# Designing an antibody Fv against an HTH iclR-type domain-containing protein

The target is an HTH iclR-type domain-containing protein from Myxococcota.

Target sequence: MTTHKRTTSEEAIALLGSVHELSRANLPIDLGVLAGRLGWGVGRVIRVLSHLEKKGLADRGRCRLSLAGLAVATMLEASRATAAA

Starting Fv, numbered sequentially along its heavy (H:) and light (L:) chains: VH: DVQLQESGPSLVKPSQTLSLTCSVTGDSISNQLWSWIRKFPGNRLEYMGYVIFEVLTGYNPSLKSRISITRDTSKNQYYLDLNSVTTEDTATYYCANLANGYWGQGTLVTVSA VL: DIVLTQSPATLSVTPGNSVSLSCRASQSVKGYLHWYQQKSHESPRLLIKAASTRVSGIPSRFSGSGSGTDFTLSINSVETEDFGMYFCQQREDYLGTFGGGTKLEIK

The predicted pose of the binder on its target:
């Protein structure tokens, strides 16, 4: 079966936010940690991380955000927390 | 002194696309998250979605097949397109920057034959 | 889906009395809970951000408390300009959900 699983914006945002939270806390980041935090299988983490990488927001091999990904994550947190001021 | 102002039609026919513009003055839209929210008759608020740069949007799942949020930095504007409207889409539409708590004044859009 | 349940739906109060408005979330939203006031024909006005932080310019009679799933907006000595709709909003999941609102009206 060659059906490609699509990545929703909700999944992309959740993974981006989780990588950002771990990075800000200076905590270990790997596929297993992300899977545990999100309640996902590792395959789902890989698919969503690959999607972020295609958008230029992550480095899949290092499980970290790009500079653009960091900027996006910062804006999402500011909106989430109403903390721009 | 950031100001947000919605503009667009006040009356749209069923099955058409509702298109609104948010014009922002006093700040650049380039590096912030910009949202659309609507209020139905009966005072229910619904978060519709947002756009960051040209790379990331987030849409309410109930709308994601019909909604598009885009922006034009040269005009300092961002836009809402809602396809295939029905009378249930009658609402006051707000543009907003939720991180700062800035809202436009809202524009009533009535969907009616 | 995170559902916010506000109670009561309508709260009748005589000016000068104090009230508390409840917002309960179907799952933890941590501290990502915000309170808005909306009067007729106006845009929502942010009152309290992050559960308990009063926004600059908001009168001190407004206060917020709670975390996780159970949140309260308190209005000490309600004034006539306070009547209108009050909404909670969570943004823990980045998109957000609004509660159904509490209408504060004169008794």

All structures and binding effects here are computed predictions, not measurements.

## CDR-L3 and the heavy-chain loops

Problem: Would one expect the L:p.Glu92Tyr mutant to bind less well than the starting design?

Solution: Yes, weaker binding is predicted. In CDR-L3, L:Glu92 forms a salt bridge and a backbone hydrogen bond with target Arg80. Neutral tyrosine keeps only the backbone bond, and L:Tyr32 also loses its hydrogen bond to that arginine. The missing charge pairing probably outweighs a new contact between H:Asn31 and target Met75. Glutamate stays.

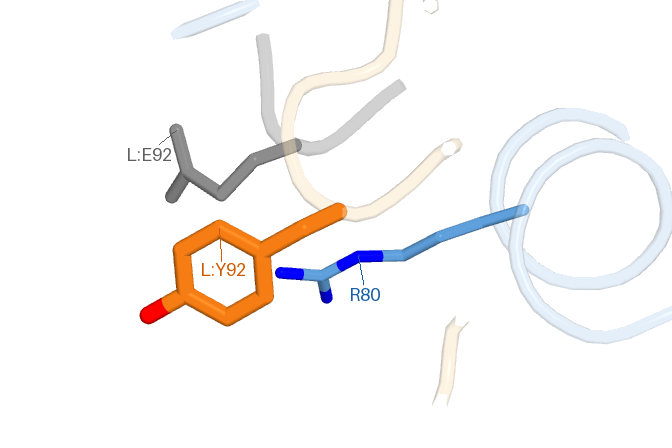
L:p.Glu92Tyr beside target Arg80, with the old side chain gray, the new one orange and target residues blue. Only one of the repeated predictions is pictured each time, with dashes for its possible hydrogen bonds; a bond that most other predictions lack is treated as absent in the text.

Problem: Do H:p.Phe53Pro, H:p.Glu54Ala and H:p.Ala99Ile together give the target a stronger partner than the starting design?

Solution: Yes, a stronger partner is predicted. In CDR-H2, H:Pro53 keeps phenylalanine's contacts with target Val72 and Met75. H:Ala54, replacing a glutamate with no lasting contact, lies against target Lys55 and Leu57 and takes over H:Val55's backbone hydrogen bond to that lysine. In CDR-H3, H:Ile99 still meets target Ser79, but trades target Ala78 and a backbone bond with Ala84 for contact with Ala83. CDR-H2 may sit more snugly, though no single mutation can be credited. All three are carried forward.

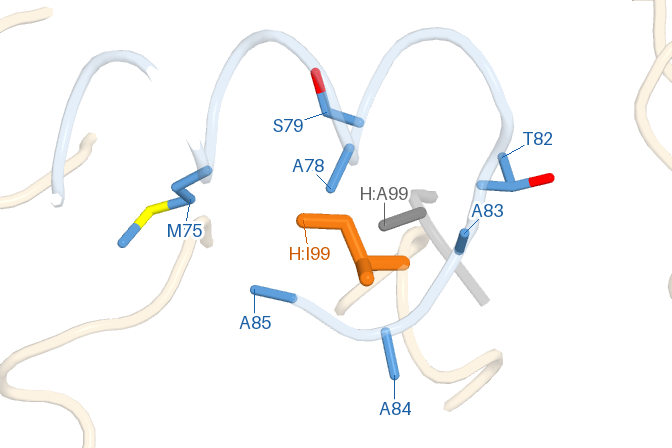
H:p.Ala99Ile among target Met75, Ala78, Ser79 and residues Thr82 to Ala85.

Problem: In predicted binding, is H:p.Ala54Pro an improvement or a regression over the best design so far?

Solution: A regression. Proline gives up alanine's backbone bond to target Lys55 and its contacts with target Lys55 and Leu57. H:Val55 regains the bond, but H:Leu56 slips from target Ser9 and Ile13 toward Val72. A second consecutive proline may force the loop into a less suitable shape. Alanine stays.

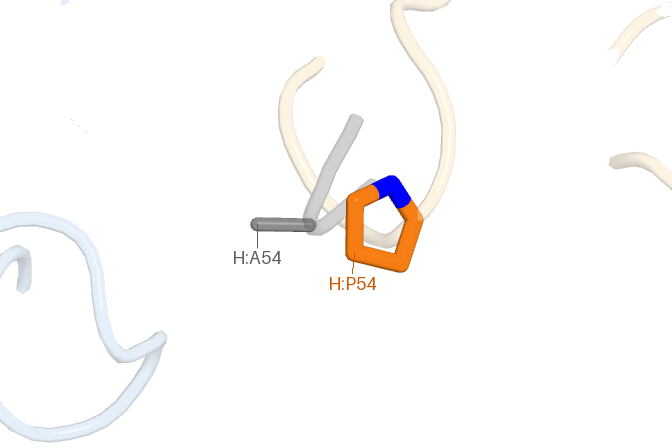
H:p.Ala54Pro, with the old binder laid onto the new pose and no target residue near enough to draw.

Problem: Is the H:p.Gln32Asn mutant predicted to bind less well than the best design so far?

Solution: No, comparable binding is predicted. Both amides only graze target Met75 from CDR-H1, so shortening the side chain probably matters little, although H:Thr57 loses a hydrogen bond to target Ser9. Glutamine stays.

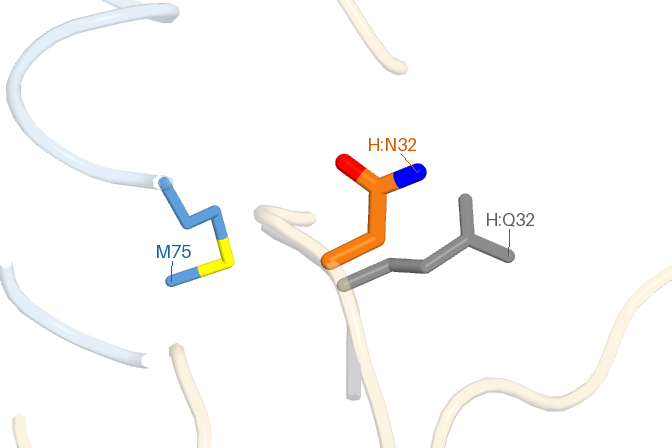
H:p.Gln32Asn near target Met75.

Problem: Does H:p.Leu33Met give the target a stronger partner than the best design so far?

Solution: Yes, the model predicts a stronger one. In CDR-H1, leucine rests on target Met75, while methionine also reaches target Ser79. Its longer, flexible chain plausibly follows the helix surface better, even though L:His34 loses its hold on target Thr82. Methionine is carried forward.

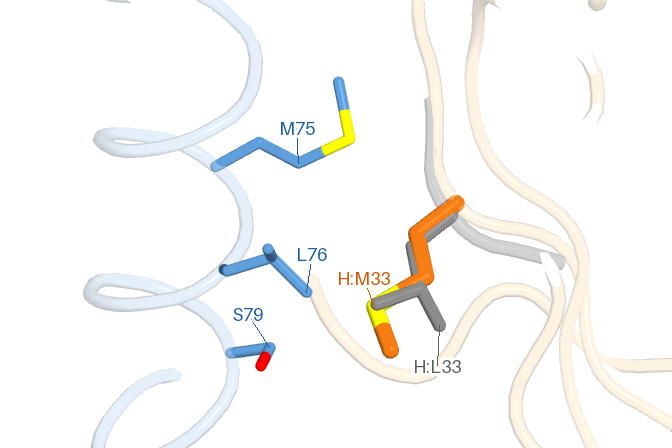
H:p.Leu33Met against target Met75, Leu76 and Ser79.

Problem: Is H:p.Val55Asp a predicted improvement or regression over the best design so far?

Solution: An improvement. Valine and aspartate alike merely brush target Ser9, and the only new contact is a hydrogen bond from framework L:Lys49 to the backbone of target Ala83. Aspartate may suit an exposed CDR-H2 position, but its own contacts do not explain the gain. It is carried forward.

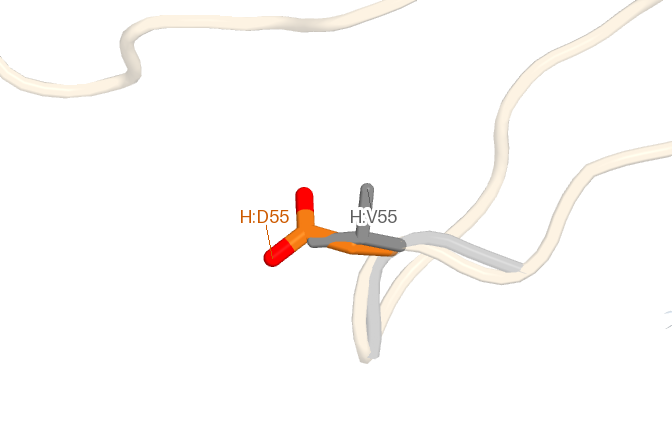
H:p.Val55Asp, with no target residue near enough to draw.

## CDR-L1, CDR-H2 and other loop positions

Problem: Would one expect L:p.His34Glu to bind less well than the best design so far?

Solution: No, similar binding is expected. In CDR-L1, histidine hydrogen-bonds to the backbone of target Arg80 and touches target Ala81. Glutamate keeps the latter contact but bonds to target Thr82 instead, while CDR-H3 gains backbone bonds to target Thr82 and Ala83. One polar arrangement seems to substitute for another. Histidine stays.

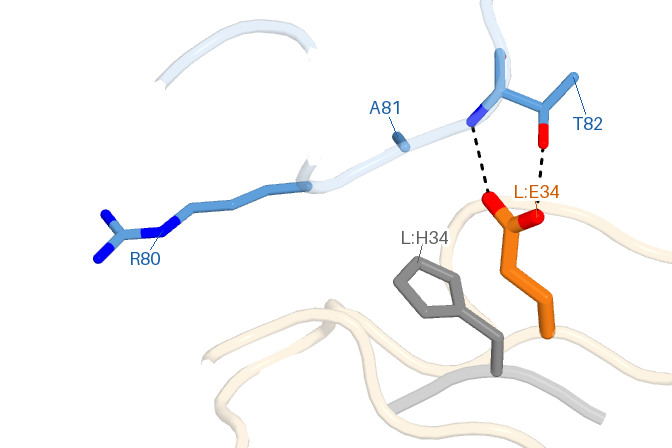
L:p.His34Glu beside target Arg80, Ala81 and Thr82.

Problem: Does H:p.Tyr50Phe offer the target a stronger partner than the best design so far?

Solution: No, an equivalent one is predicted. In CDR-H2, tyrosine lies against target Ile13 and Leu76, and phenylalanine keeps only Ile13. The aromatic ring probably does the useful work on this nonpolar patch, with the hydroxyl adding little. Tyrosine stays.

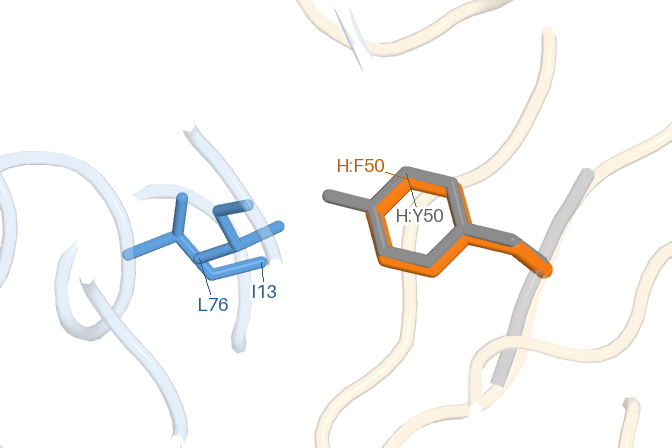
H:p.Tyr50Phe next to target Ile13 and Leu76.

Problem: Together, are H:p.Ile52Leu, H:p.Ala54Val and L:p.Ser56Gly a predicted improvement or regression over the best design so far?

Solution: A regression. H:Leu52 adds target Ile13 to isoleucine's contacts with target Met75 and Leu76. H:Val54 keeps its hold on target Lys55 but loses Leu57. In CDR-L2, L:Gly56 skims target Ala85, where serine had no lasting contact. Altered branching might disturb the fit of CDR-H2, but the blame cannot be assigned to one mutation. None is kept.

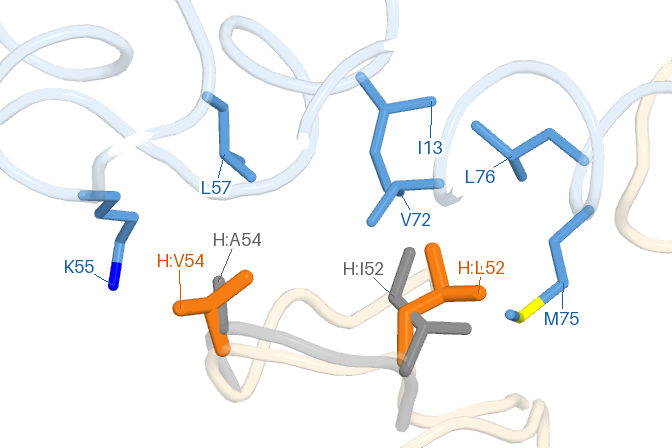
H:p.Ile52Leu and H:p.Ala54Val among target Ile13, Lys55, Leu57, Val72, Met75 and Leu76.

Problem: Is L:p.Tyr32Trp expected to bind less well than the best design so far?

Solution: No, comparable binding is expected. Both rings lie against target Arg80 and Ala81 from CDR-L1, but tryptophan lacks tyrosine's hydrogen bond to target Glu77. New backbone bonds from H:Leu98 to target Thr82 and Ala83 may compensate, as may the separation of positively charged L:Lys30 from target Arg80. Tyrosine stays.

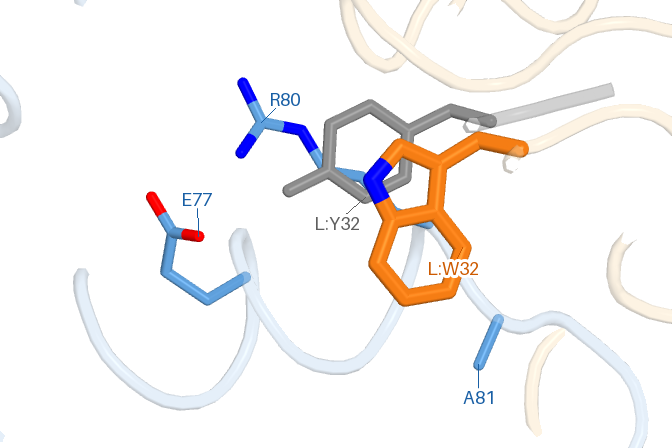
L:p.Tyr32Trp beside target Glu77, Arg80 and Ala81.

Problem: Does H:p.Pro53His give the target a stronger partner than the best design so far?

Solution: No, a weaker one is predicted. Proline touches target Val72 and Met75, as the original phenylalanine did, whereas histidine meets only Val72. Its polar ring probably suits this greasy surface less well. Proline stays.

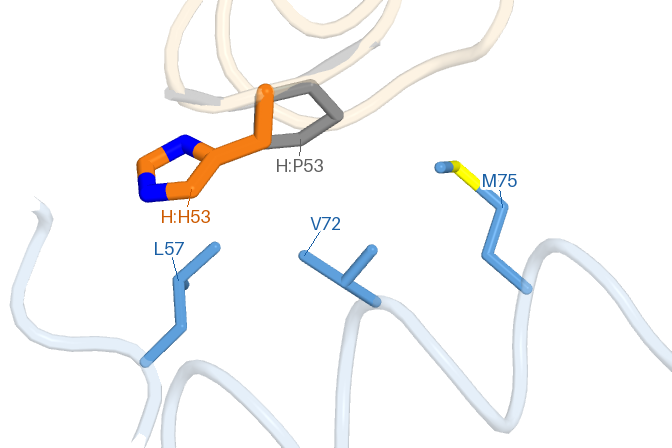
H:p.Pro53His near target Leu57, Val72 and Met75.

Problem: Is the mutant combining H:p.Gln32Lys, L:p.His34Glu and L:p.Arg91Ser a predicted improvement or regression over the best design so far?

Solution: A large regression. The Fv adopts a different pose. L:Arg91 in CDR-L3 originally lies along target Ser79 and Arg80 and hydrogen-bonds to the backbone of target Ser79 and Thr82; serine instead makes backbone bonds with target Val42 and Gly43. L:Glu34 loses touch with the target, and H:Lys32 grazes target Asp30 and Val33 in place of Met75. Since L:p.His34Glu alone is tolerated, losing the long arginine is a plausible cause, but the lysine or the combination could be responsible. None is kept.

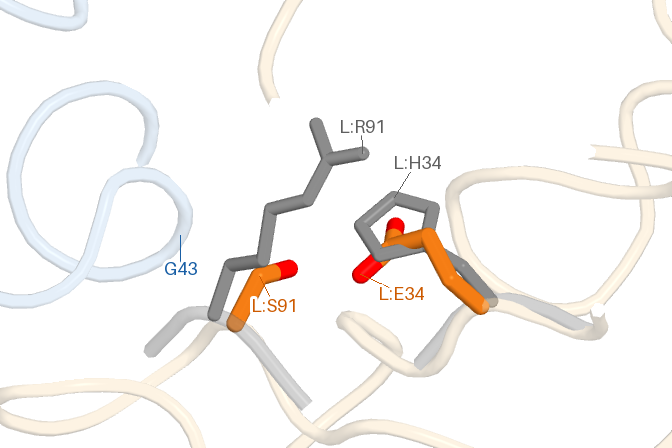
L:p.Arg91Ser and L:p.His34Glu with target Gly43, the old binder laid onto the new pose.

## CDR-H2 and CDR-H3

Problem: Would one expect H:p.Leu56Val to bind less well than the best design so far?

Solution: Yes, far weaker binding is predicted. Leucine spans target Ser9, Ile13 and Lys55, whereas the shorter valine reaches only Ile13. A new contact between H:Ile52 and target Val72 does not make up for it. Both residues are hydrophobic, so reach and shape are the likely difference. Leucine stays.

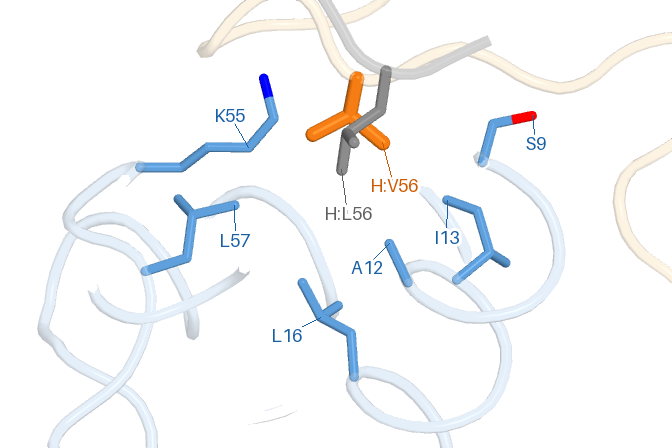
H:p.Leu56Val among target Ser9, Ala12, Ile13, Leu16, Lys55 and Leu57.

Problem: Does H:p.Ala54Phe offer the target a stronger partner than the best design so far?

Solution: No, the prediction is for an equivalent one. Phenylalanine keeps target Leu57 and reaches target Ala68 and Val72, but gives up target Lys55, including the backbone bond. H:Pro53 also loses target Val72. The new nonpolar contacts seem to offset these losses, which proline at position 54 could not do. Alanine stays.

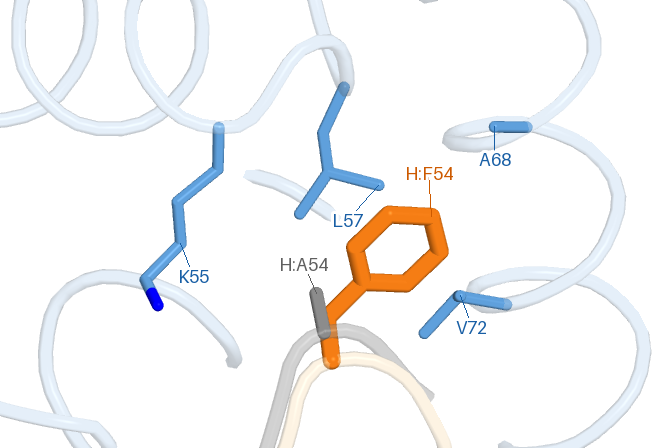
H:p.Ala54Phe among target Lys55, Leu57, Ala68 and Val72.

Problem: In predicted binding, is H:p.Leu98Ile an improvement or a regression over the best design so far?

Solution: Neither; it performs on par. In CDR-H3, leucine only skims target Thr82 and Ala83, and isoleucine makes no lasting contact, so this side chain probably contributes little. L:Lys49 loses its bond to target Ala83 without evident cost. Leucine stays.

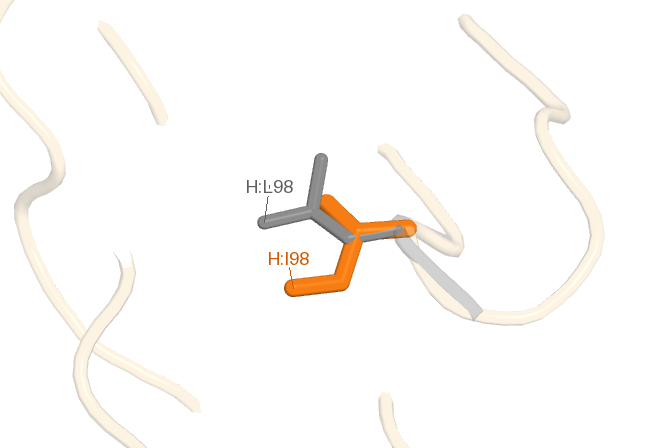
H:p.Leu98Ile, with no target residue near enough to draw.

## The whole interface

The best design overall carries H:p.Leu33Met, H:p.Phe53Pro, H:p.Glu54Ala, H:p.Val55Asp and H:p.Ala99Ile, with the light chain unchanged. It is predicted to bind far better than the start, through a confidently modelled interface.

Final sequence: VH: DVQLQESGPSLVKPSQTLSLTCSVTGDSISNQMWSWIRKFPGNRLEYMGYVIPADLTGYNPSLKSRISITRDTSKNQYYLDLNSVTTEDTATYYCANLINGYWGQGTLVTVSA VL: DIVLTQSPATLSVTPGNSVSLSCRASQSVKGYLHWYQQKSHESPRLLIKAASTRVSGIPSRFSGSGSGTDFTLSINSVETEDFGMYFCQQREDYLGTFGGGTKLEIK

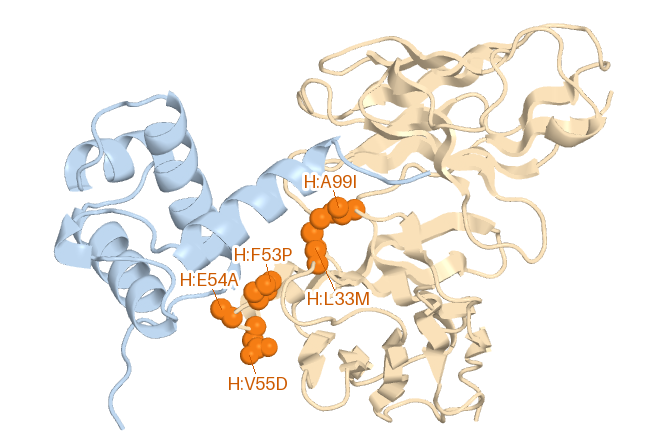
The whole final complex, with the target pale blue, the binder pale orange and side chains that differ from the start as orange spheres.

The predictions favor a heavy chain that covers the target's Ile13, Leu57, Val72, Met75 and Leu76 with well-fitted, largely nonpolar side chains. H:Leu56 needs its full reach, H:Met33 does better than leucine, and H:Pro53 does better than histidine. H:Ile52 and H:Ala54 complete this surface, with an aromatic ring at H:50, while H:Ile99 meets target Ser79 and Thr82. Aspartate is preferred to valine at the peripheral H:55.

Around target Arg80, the predictions favor polar partners from the light chain: the negative charge of L:Glu92, hydrogen bonding from L:34 and probably the long L:Arg91, flanked by aromatic rings at L:32 and L:94. Conservative changes at H:32 and H:98 make little difference. The predictions argue against shortening H:Leu56, putting proline at H:54 or histidine at H:53, and giving up the salt bridge to target Arg80.